Side-chain substitutions in a minibinder against a phage gp6-like head-tail connector protein

The target was a phage gp6-like head-tail connector protein from the Terrabacteria group, or possibly one domain of it. The site was a mostly helical surface where aliphatic side chains lay among lysines, an arginine and other polar residues.

Target sequence: MSENMLEIVKKALLIPVTENYADEELLIHIASCRQLLITTGVPREVAESNSDPLVKALIIIFVKTNFGFKSDGTVRELPKSFDVLLRQLCLVPLASEVHGAPHE

Starting binder, 88 residues: SRREKRRVARAMRKAGEDEIEKLGLSKEVAKDLREVTEIAANAVLKDPDDEEVDDEDDFKEALIIVLTESAKLPPSQRAALKKALSAQ

Modelled complex:
């Protein structure tokens, strides 16, 4: 069963799919995380995946870190586990957009 | 430090096994998730960043998310995950 990223994130936060109060905030965080992945070196087609389990995990961690902004105005730092997972995702073959294909 | 990374990796392995038991998965899926657990724990050991790794709870939570999402996938996509986590 195919789910979009907003539904995936809402389930991870225990927000019913029918509750829309956070949708705009969640979409902003999802987009911010995908852009961070791209900026860091993840290929765009991977960073825009709704099915890649590492991308899902990174987005869920990112959103759990940032969702529900603190009333004290602090900016939360991403956990070190995010950095480890992101590093593994960036190690996917860098020489080609075709996964598994050798590059000269 | 290497000692801290080993402590975190050990904690991840225990948390992963506990989560796999909770999920009540088939023998085949559980085997796949134990492999994911081991590969993820080893990724912590291989991380070249020599920063302090003292918040093992964050690593355990990240692993649990990865295992939970991986359990929902068909075998071929779990194999792709193992490949990505092992990338070298």

All structures and binding changes described here were computed, and none was observed in an experiment.

In the starting model, binder helix 3 ran from target Pro79, Lys80, Ser81 and Val84 across to Lys56, Ala57, Ile60 and Lys64. Binder helix 4 met target Pro53, Leu54 and Leu91. Each candidate was built from and compared with the parent sequence, meaning the best design up to that point.

The first candidate carried Asp58Glu/Glu69Asp, and its predicted affinity decreased. In binder helix 3, Asp58 had rested on target Pro79 and made a backbone hydrogen bond to Ser81, while Glu69 had paired with target Lys56 and touched Ile60. The variant could not be placed reliably on the target. Both substitutions kept the charge, which suggested that side-chain length mattered, though neither could be singled out.

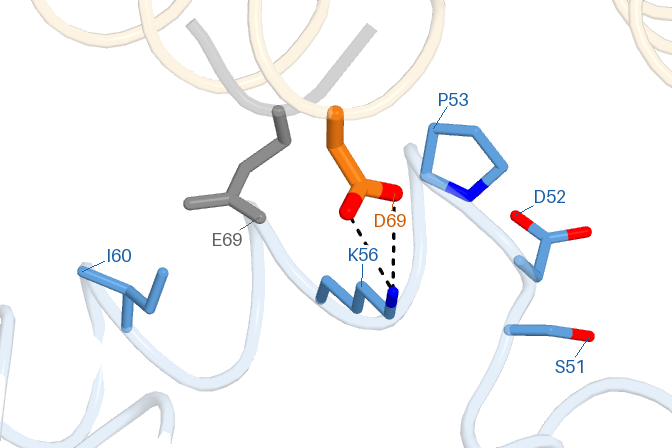
Glu69Asp is shown near target Pro53, Lys56 and Ile60, with the old side chain gray, the new one orange and target residues blue. Only one of the repeated predictions is pictured each time, with dashes for its possible hydrogen bonds; the text goes by what most predictions agree on, which may be fewer bonds.

Engineered into the parent sequence, Glu69Ala loosened predicted binding. Alanine has neither the charge to pair with target Lys56 nor much reach toward Ile60. Losing those contacts was a plausible cause, although the modelled complex was too uncertain to confirm it.

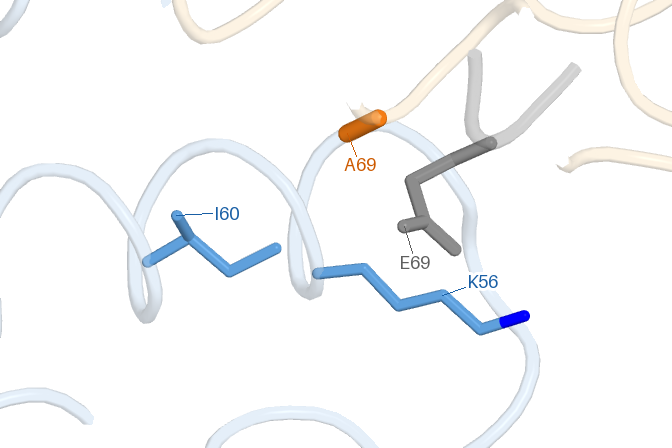
Glu69Ala is shown with target Lys56 and Ile60.

For the Pro48Trp candidate, computed affinity held steady. The binder's loop proline had only grazed target Arg87, and tryptophan found no lasting partner. A contact appeared elsewhere, between binder Ala84 and target Val92, but there was no net benefit and the starting design remained the parent.

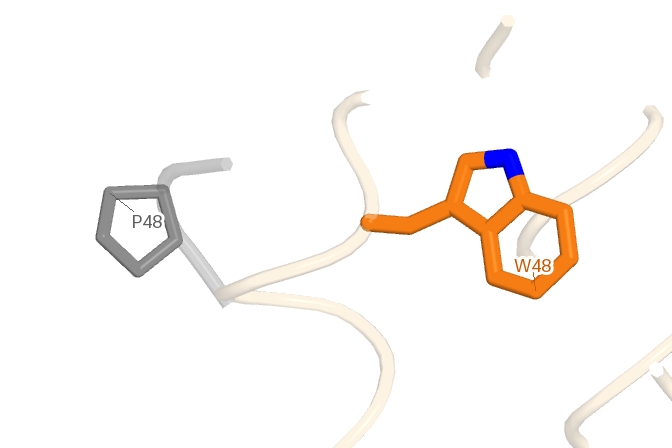
Pro48Trp is shown with the old binder laid onto the new pose and no target residue close enough to draw.

Next came Leu81Phe, whose predicted binding was much stronger than the parent's. In binder helix 4, both side chains lay against target Pro53 and Leu54, so the broader aromatic ring probably covered the same nonpolar patch more fully. A salt bridge also appeared between binder Lys72 and target Glu3. This candidate became the parent sequence.

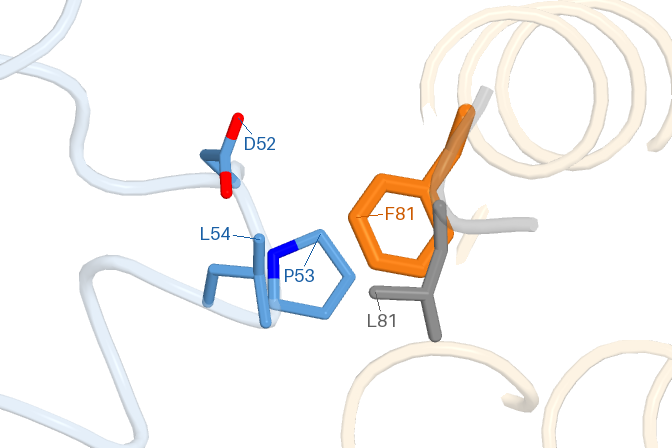
Leu81Phe is shown with target Asp52, Pro53 and Leu54.

Introducing Phe59Ile gave far looser predicted binding. The phenylalanine in binder helix 3 had spanned target Lys80, Ser81 and Val84, and with isoleucine no dependable binding arrangement emerged. Hydrophobicity alone seemed insufficient here, perhaps because a smaller, branched side chain could not replace the flat ring.

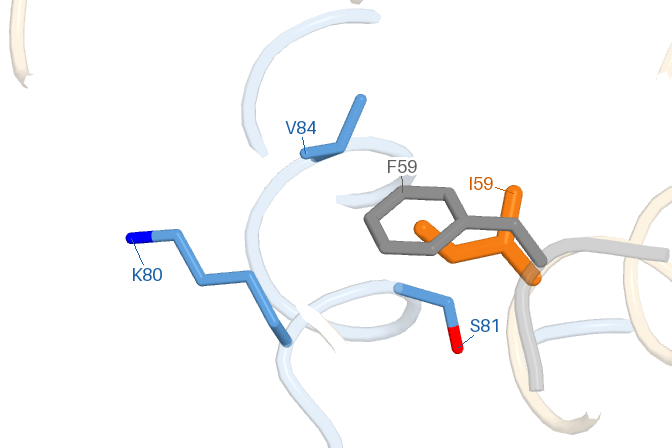
Phe59Ile is shown with target Lys80, Ser81 and Val84, the variant laid onto the earlier design's pose.

Gln88Trp left the binder's modelled hold looser. The binder's terminal glutamine had brushed target Gln88 and Leu91, whereas tryptophan settled against target Gln88 alone. These contacts did not clearly explain the decline.

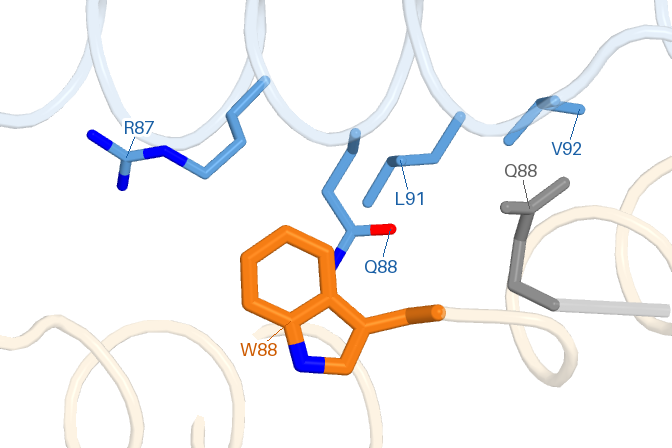
Binder Gln88Trp is shown with target Arg87, Gln88, Leu91 and Val92.

With Ala43Arg on the binder, predicted affinity decreased. The alanine in helix 2 had sat against target Gln88, and arginine kept that contact while adding a hydrogen bond to it. The cost of confining a long, charged side chain may have outweighed the new bond.

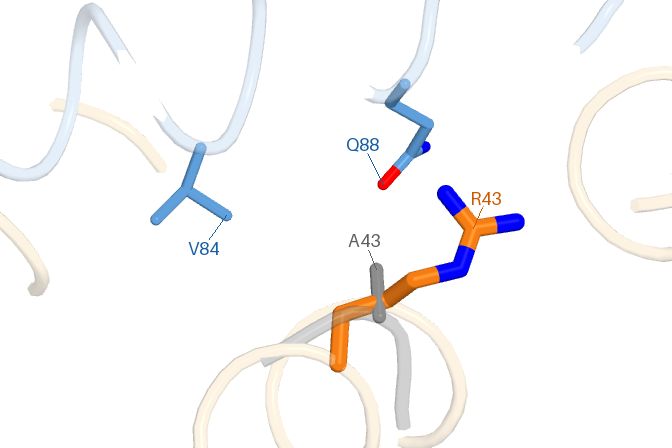
Ala43Arg is shown with target Val84 and Gln88.

Built into the parent sequence, Ile65Met greatly weakened computed binding. The isoleucine in binder helix 3 had covered target Ala57 and Ile60. Methionine kept Ile60 but left Ala57 for Ile61 and Lys64, and the bridge from binder Lys72 to target Glu3 disappeared. A flexible chain straying from target Ala57 appeared to be a poor trade.

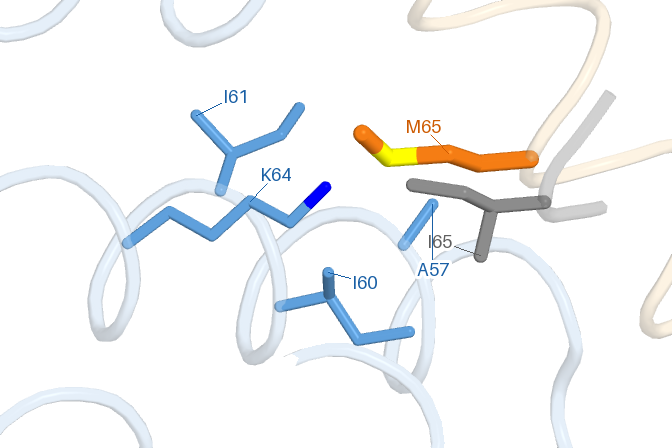
Ile65Met is shown with target Ala57, Ile60, Ile61 and Lys64.

For Glu61Lys, predicted affinity declined sharply. The glutamate in binder helix 3 had formed a salt bridge with target Lys64, while lysine made no consistent contact. Reversing the charge removed an attraction and probably added repulsion.

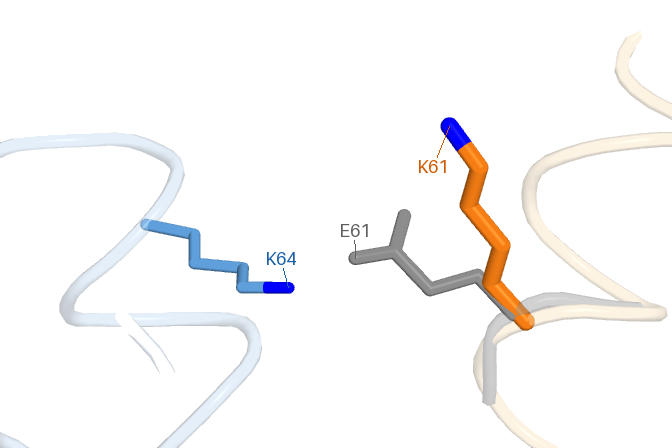
Glu61Lys is shown with target Lys64.

The Leu73Arg candidate was predicted to bind far more weakly than the parent. This binder loop leucine had leaned on target Ser51 and Pro53, and with arginine the binder's position was unresolved. A charged group was presumably ill suited to covering the proline's nonpolar ring.

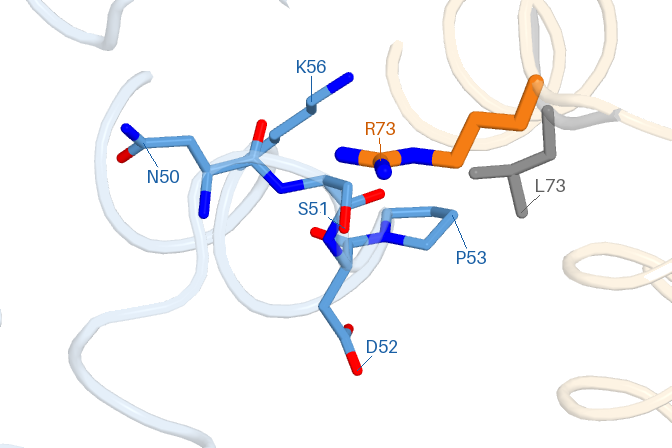
Leu73Arg is shown near target Ser51, Asp52 and Pro53, the variant laid onto the earlier design's pose.

When Phe59His was introduced, modelled binding became much looser. Histidine touched target Pro79 and Lys80, giving up Ser81 and Val84, and the binder shifted. Binder Asp58 gained a salt bridge to target Arg76, and binder Ala62 and Ile65 reached target Ile61, but binder Asp47, Asp49 and Lys72 lost their bridges to target Arg87, Lys80 and Glu3, respectively. Together with the isoleucine result, this suggested that a large nonpolar ring at position 59 helped seat the binder.

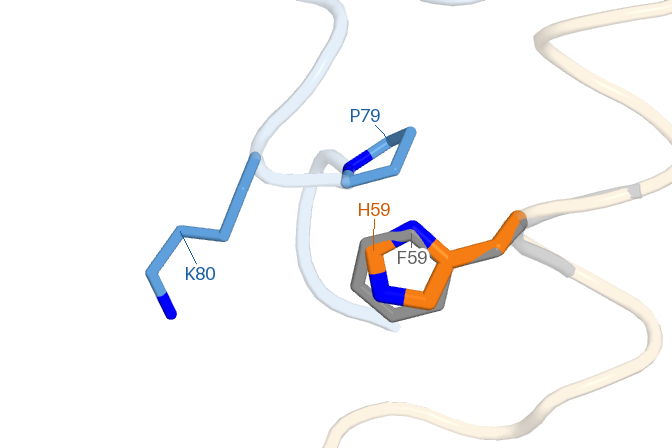
Phe59His is shown with target Pro79 and Lys80, the old binder laid onto the new pose.

Glu61Trp left the predicted grip on the target weaker. Tryptophan lay across target Ile60, Ile61 and Lys64 but could not form the salt bridge. That packing may have offered partial compensation, since the setback was smaller than with lysine.

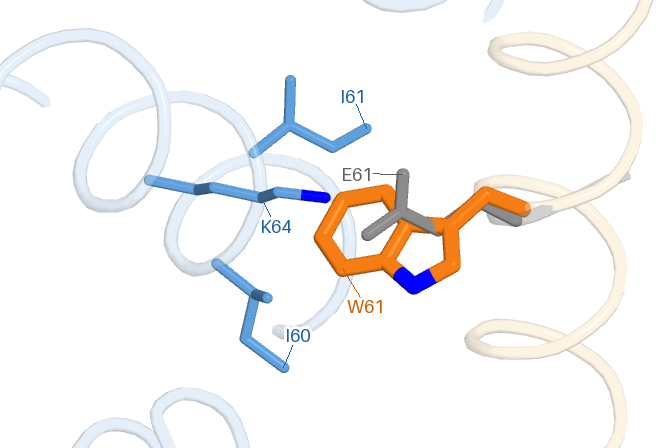
Glu61Trp is shown with target Ile60, Ile61 and Lys64.

With Glu69Met, computed affinity fell far below the parent's. The binder's glutamate had packed against target Pro53 and Lys56 and paired with the lysine's charge. Methionine offered similar length without charge and yielded no trustworthy pose. As with alanine, the missing carboxylate was the likely problem.

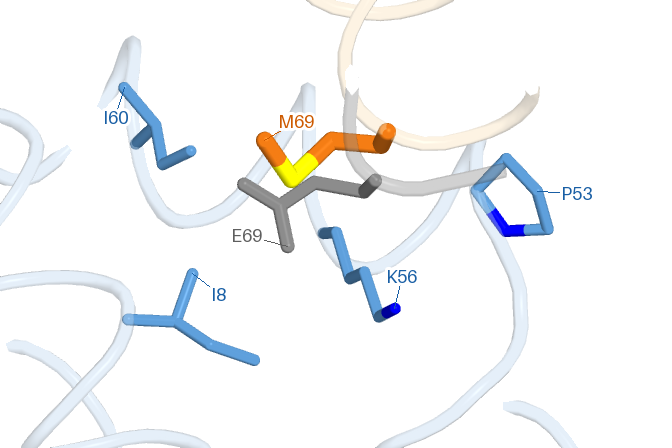
Glu69Met is shown with target Ile8, Pro53, Lys56 and Ile60.

Engineered together, Glu61Lys/Phe81Gln greatly loosened predicted binding. Binder Lys61 again lacked a stable partner, and Gln81 kept target Pro53 but lost Leu54. Binder Asp58 gained hydrogen bonds to target Ser81, while binder Lys72 lost its bridge to target Glu3. Because Glu61Lys had been very damaging alone, the glutamine's share could not be judged.

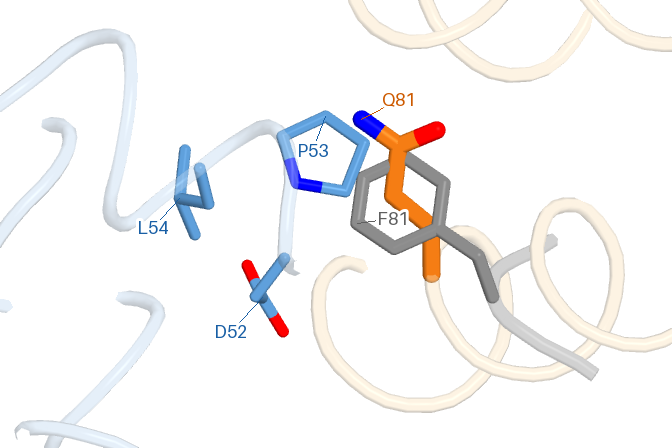
Phe81Gln is shown with target Asp52, Pro53 and Leu54.

For Asp47Pro/Ile65His, expected affinity dropped steeply. Asp47, in a binder loop, had touched target Val84 and paired with Arg87, and binder Ile65 had covered target Ala57 and Ile60. The new complex was too uncertain to read. Proline may have distorted the loop, or polar histidine may have suited the nonpolar patch poorly, or both.

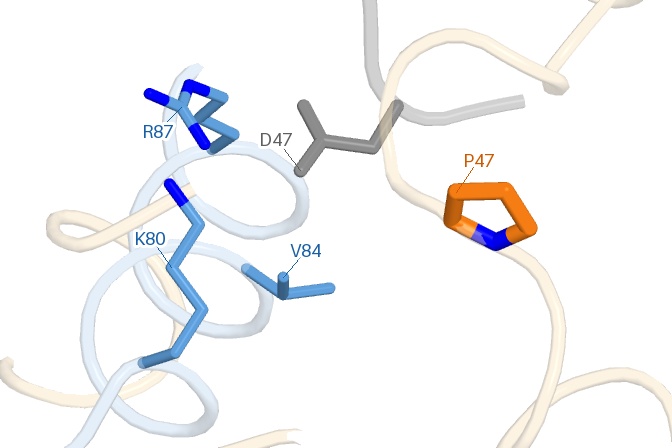
Asp47Pro is shown with target Lys80, Val84 and Arg87, the variant laid onto the earlier design's pose.

Asp47Leu/Ile65Phe changed the same positions, and its predicted binding was stronger than the parent's. Binder Leu47 gave up the bridge to target Arg87 and packed against Lys80 and Val84. Binder Phe65 retained target Ala57 and Ile60, unlike methionine, and added Lys56. Elsewhere, binder Glu51 took up pairing with target Arg87 and touched Lys80, and binder Asp54 hydrogen-bonded to that lysine's backbone, while binder Asp49 and Lys72 lost their bridges. Better nonpolar coverage was a reasonable explanation, but neither substitution could be credited alone. Both joined Phe81 in the parent sequence.

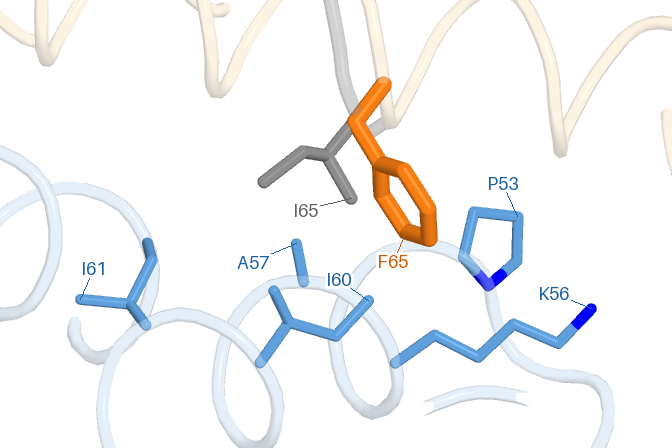
Ile65Phe is shown near target Lys56, Ala57 and Ile60.

Introducing Ala40Leu gave tighter predicted binding. The alanine in binder helix 2 had made no persistent contact, whereas leucine reached target Leu85 and Gln88, apparently filling unused space. Binder Glu51 stopped packing against target Lys80. The substitution was carried forward.

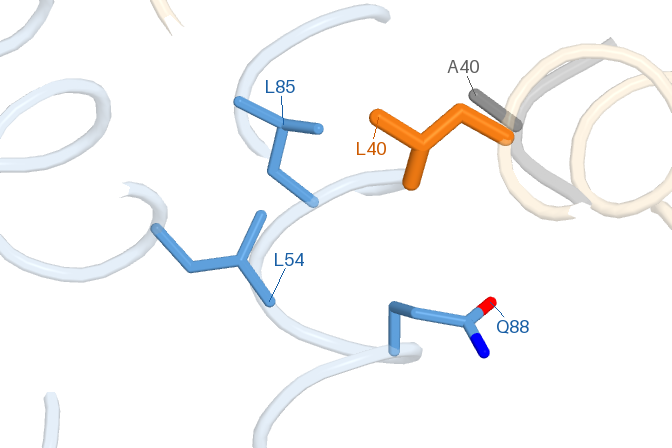
Ala40Leu is shown with target Leu54, Leu85 and Gln88.

Ala43Met left the computed hold looser than that of the new parent. Methionine added target Val84 to the existing Gln88 contact, binder Leu85 gained packing and a backbone hydrogen bond with target Gln88, and binder Glu51 again packed against target Lys80. However, binder Leu40 lost target Leu85, and binder Asp54 lost its hold on target Lys80. As with arginine, extra bulk at position 43 seemed to cost more than it supplied.

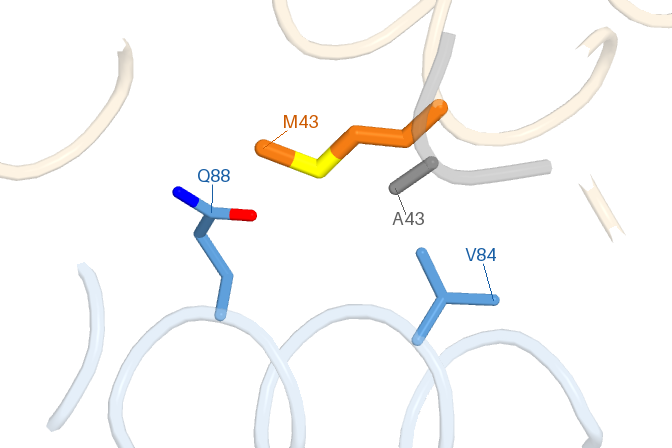
Ala43Met is shown with target Val84 and Gln88.

The best design overall was Ala40Leu/Asp47Leu/Ile65Phe/Leu81Phe. It had a confidently modelled interface and was predicted to bind far better than the start.

Final sequence: SRREKRRVARAMRKAGEDEIEKLGLSKEVAKDLREVTEILANAVLKLPDDEEVDDEDDFKEALIFVLTESAKLPPSQRAAFKKALSAQ

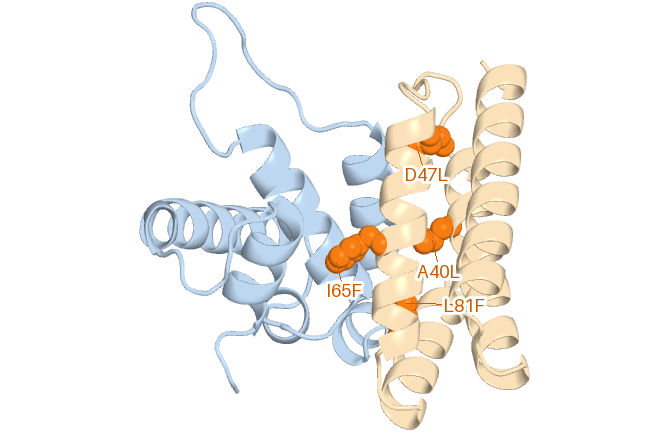
The whole final complex is shown with the target pale blue, the binder pale orange and side chains that differ from the start as orange spheres.

For this target, the predictions favored phenylalanine at binder position 59 against target Lys80, Ser81 and Val84, at 65 against target Lys56, Ala57 and Ile60, and at 81 against target Pro53 and Leu54. They favored leucine around those rings: at 40 against target Leu85 and Gln88, at 47 against target Lys80 and Val84, and at 73 against target Pro53. The support for Leu47 and Phe65 applied only to the pair. Glutamates at binder positions 61 and 69 were preferred opposite target Lys64 and Lys56, and position 43 did best as a small alanine.

The changes to avoid, by the same predictions, were removing or reversing those negative charges, replacing the phenyl ring at 59, putting methionine at 65 or arginine at 73, and adding bulk at binder positions 43 or 88. Larger nonpolar side chains tended to help where they extended coverage of the target's hydrophobic patches while leaving its basic residues with acidic partners.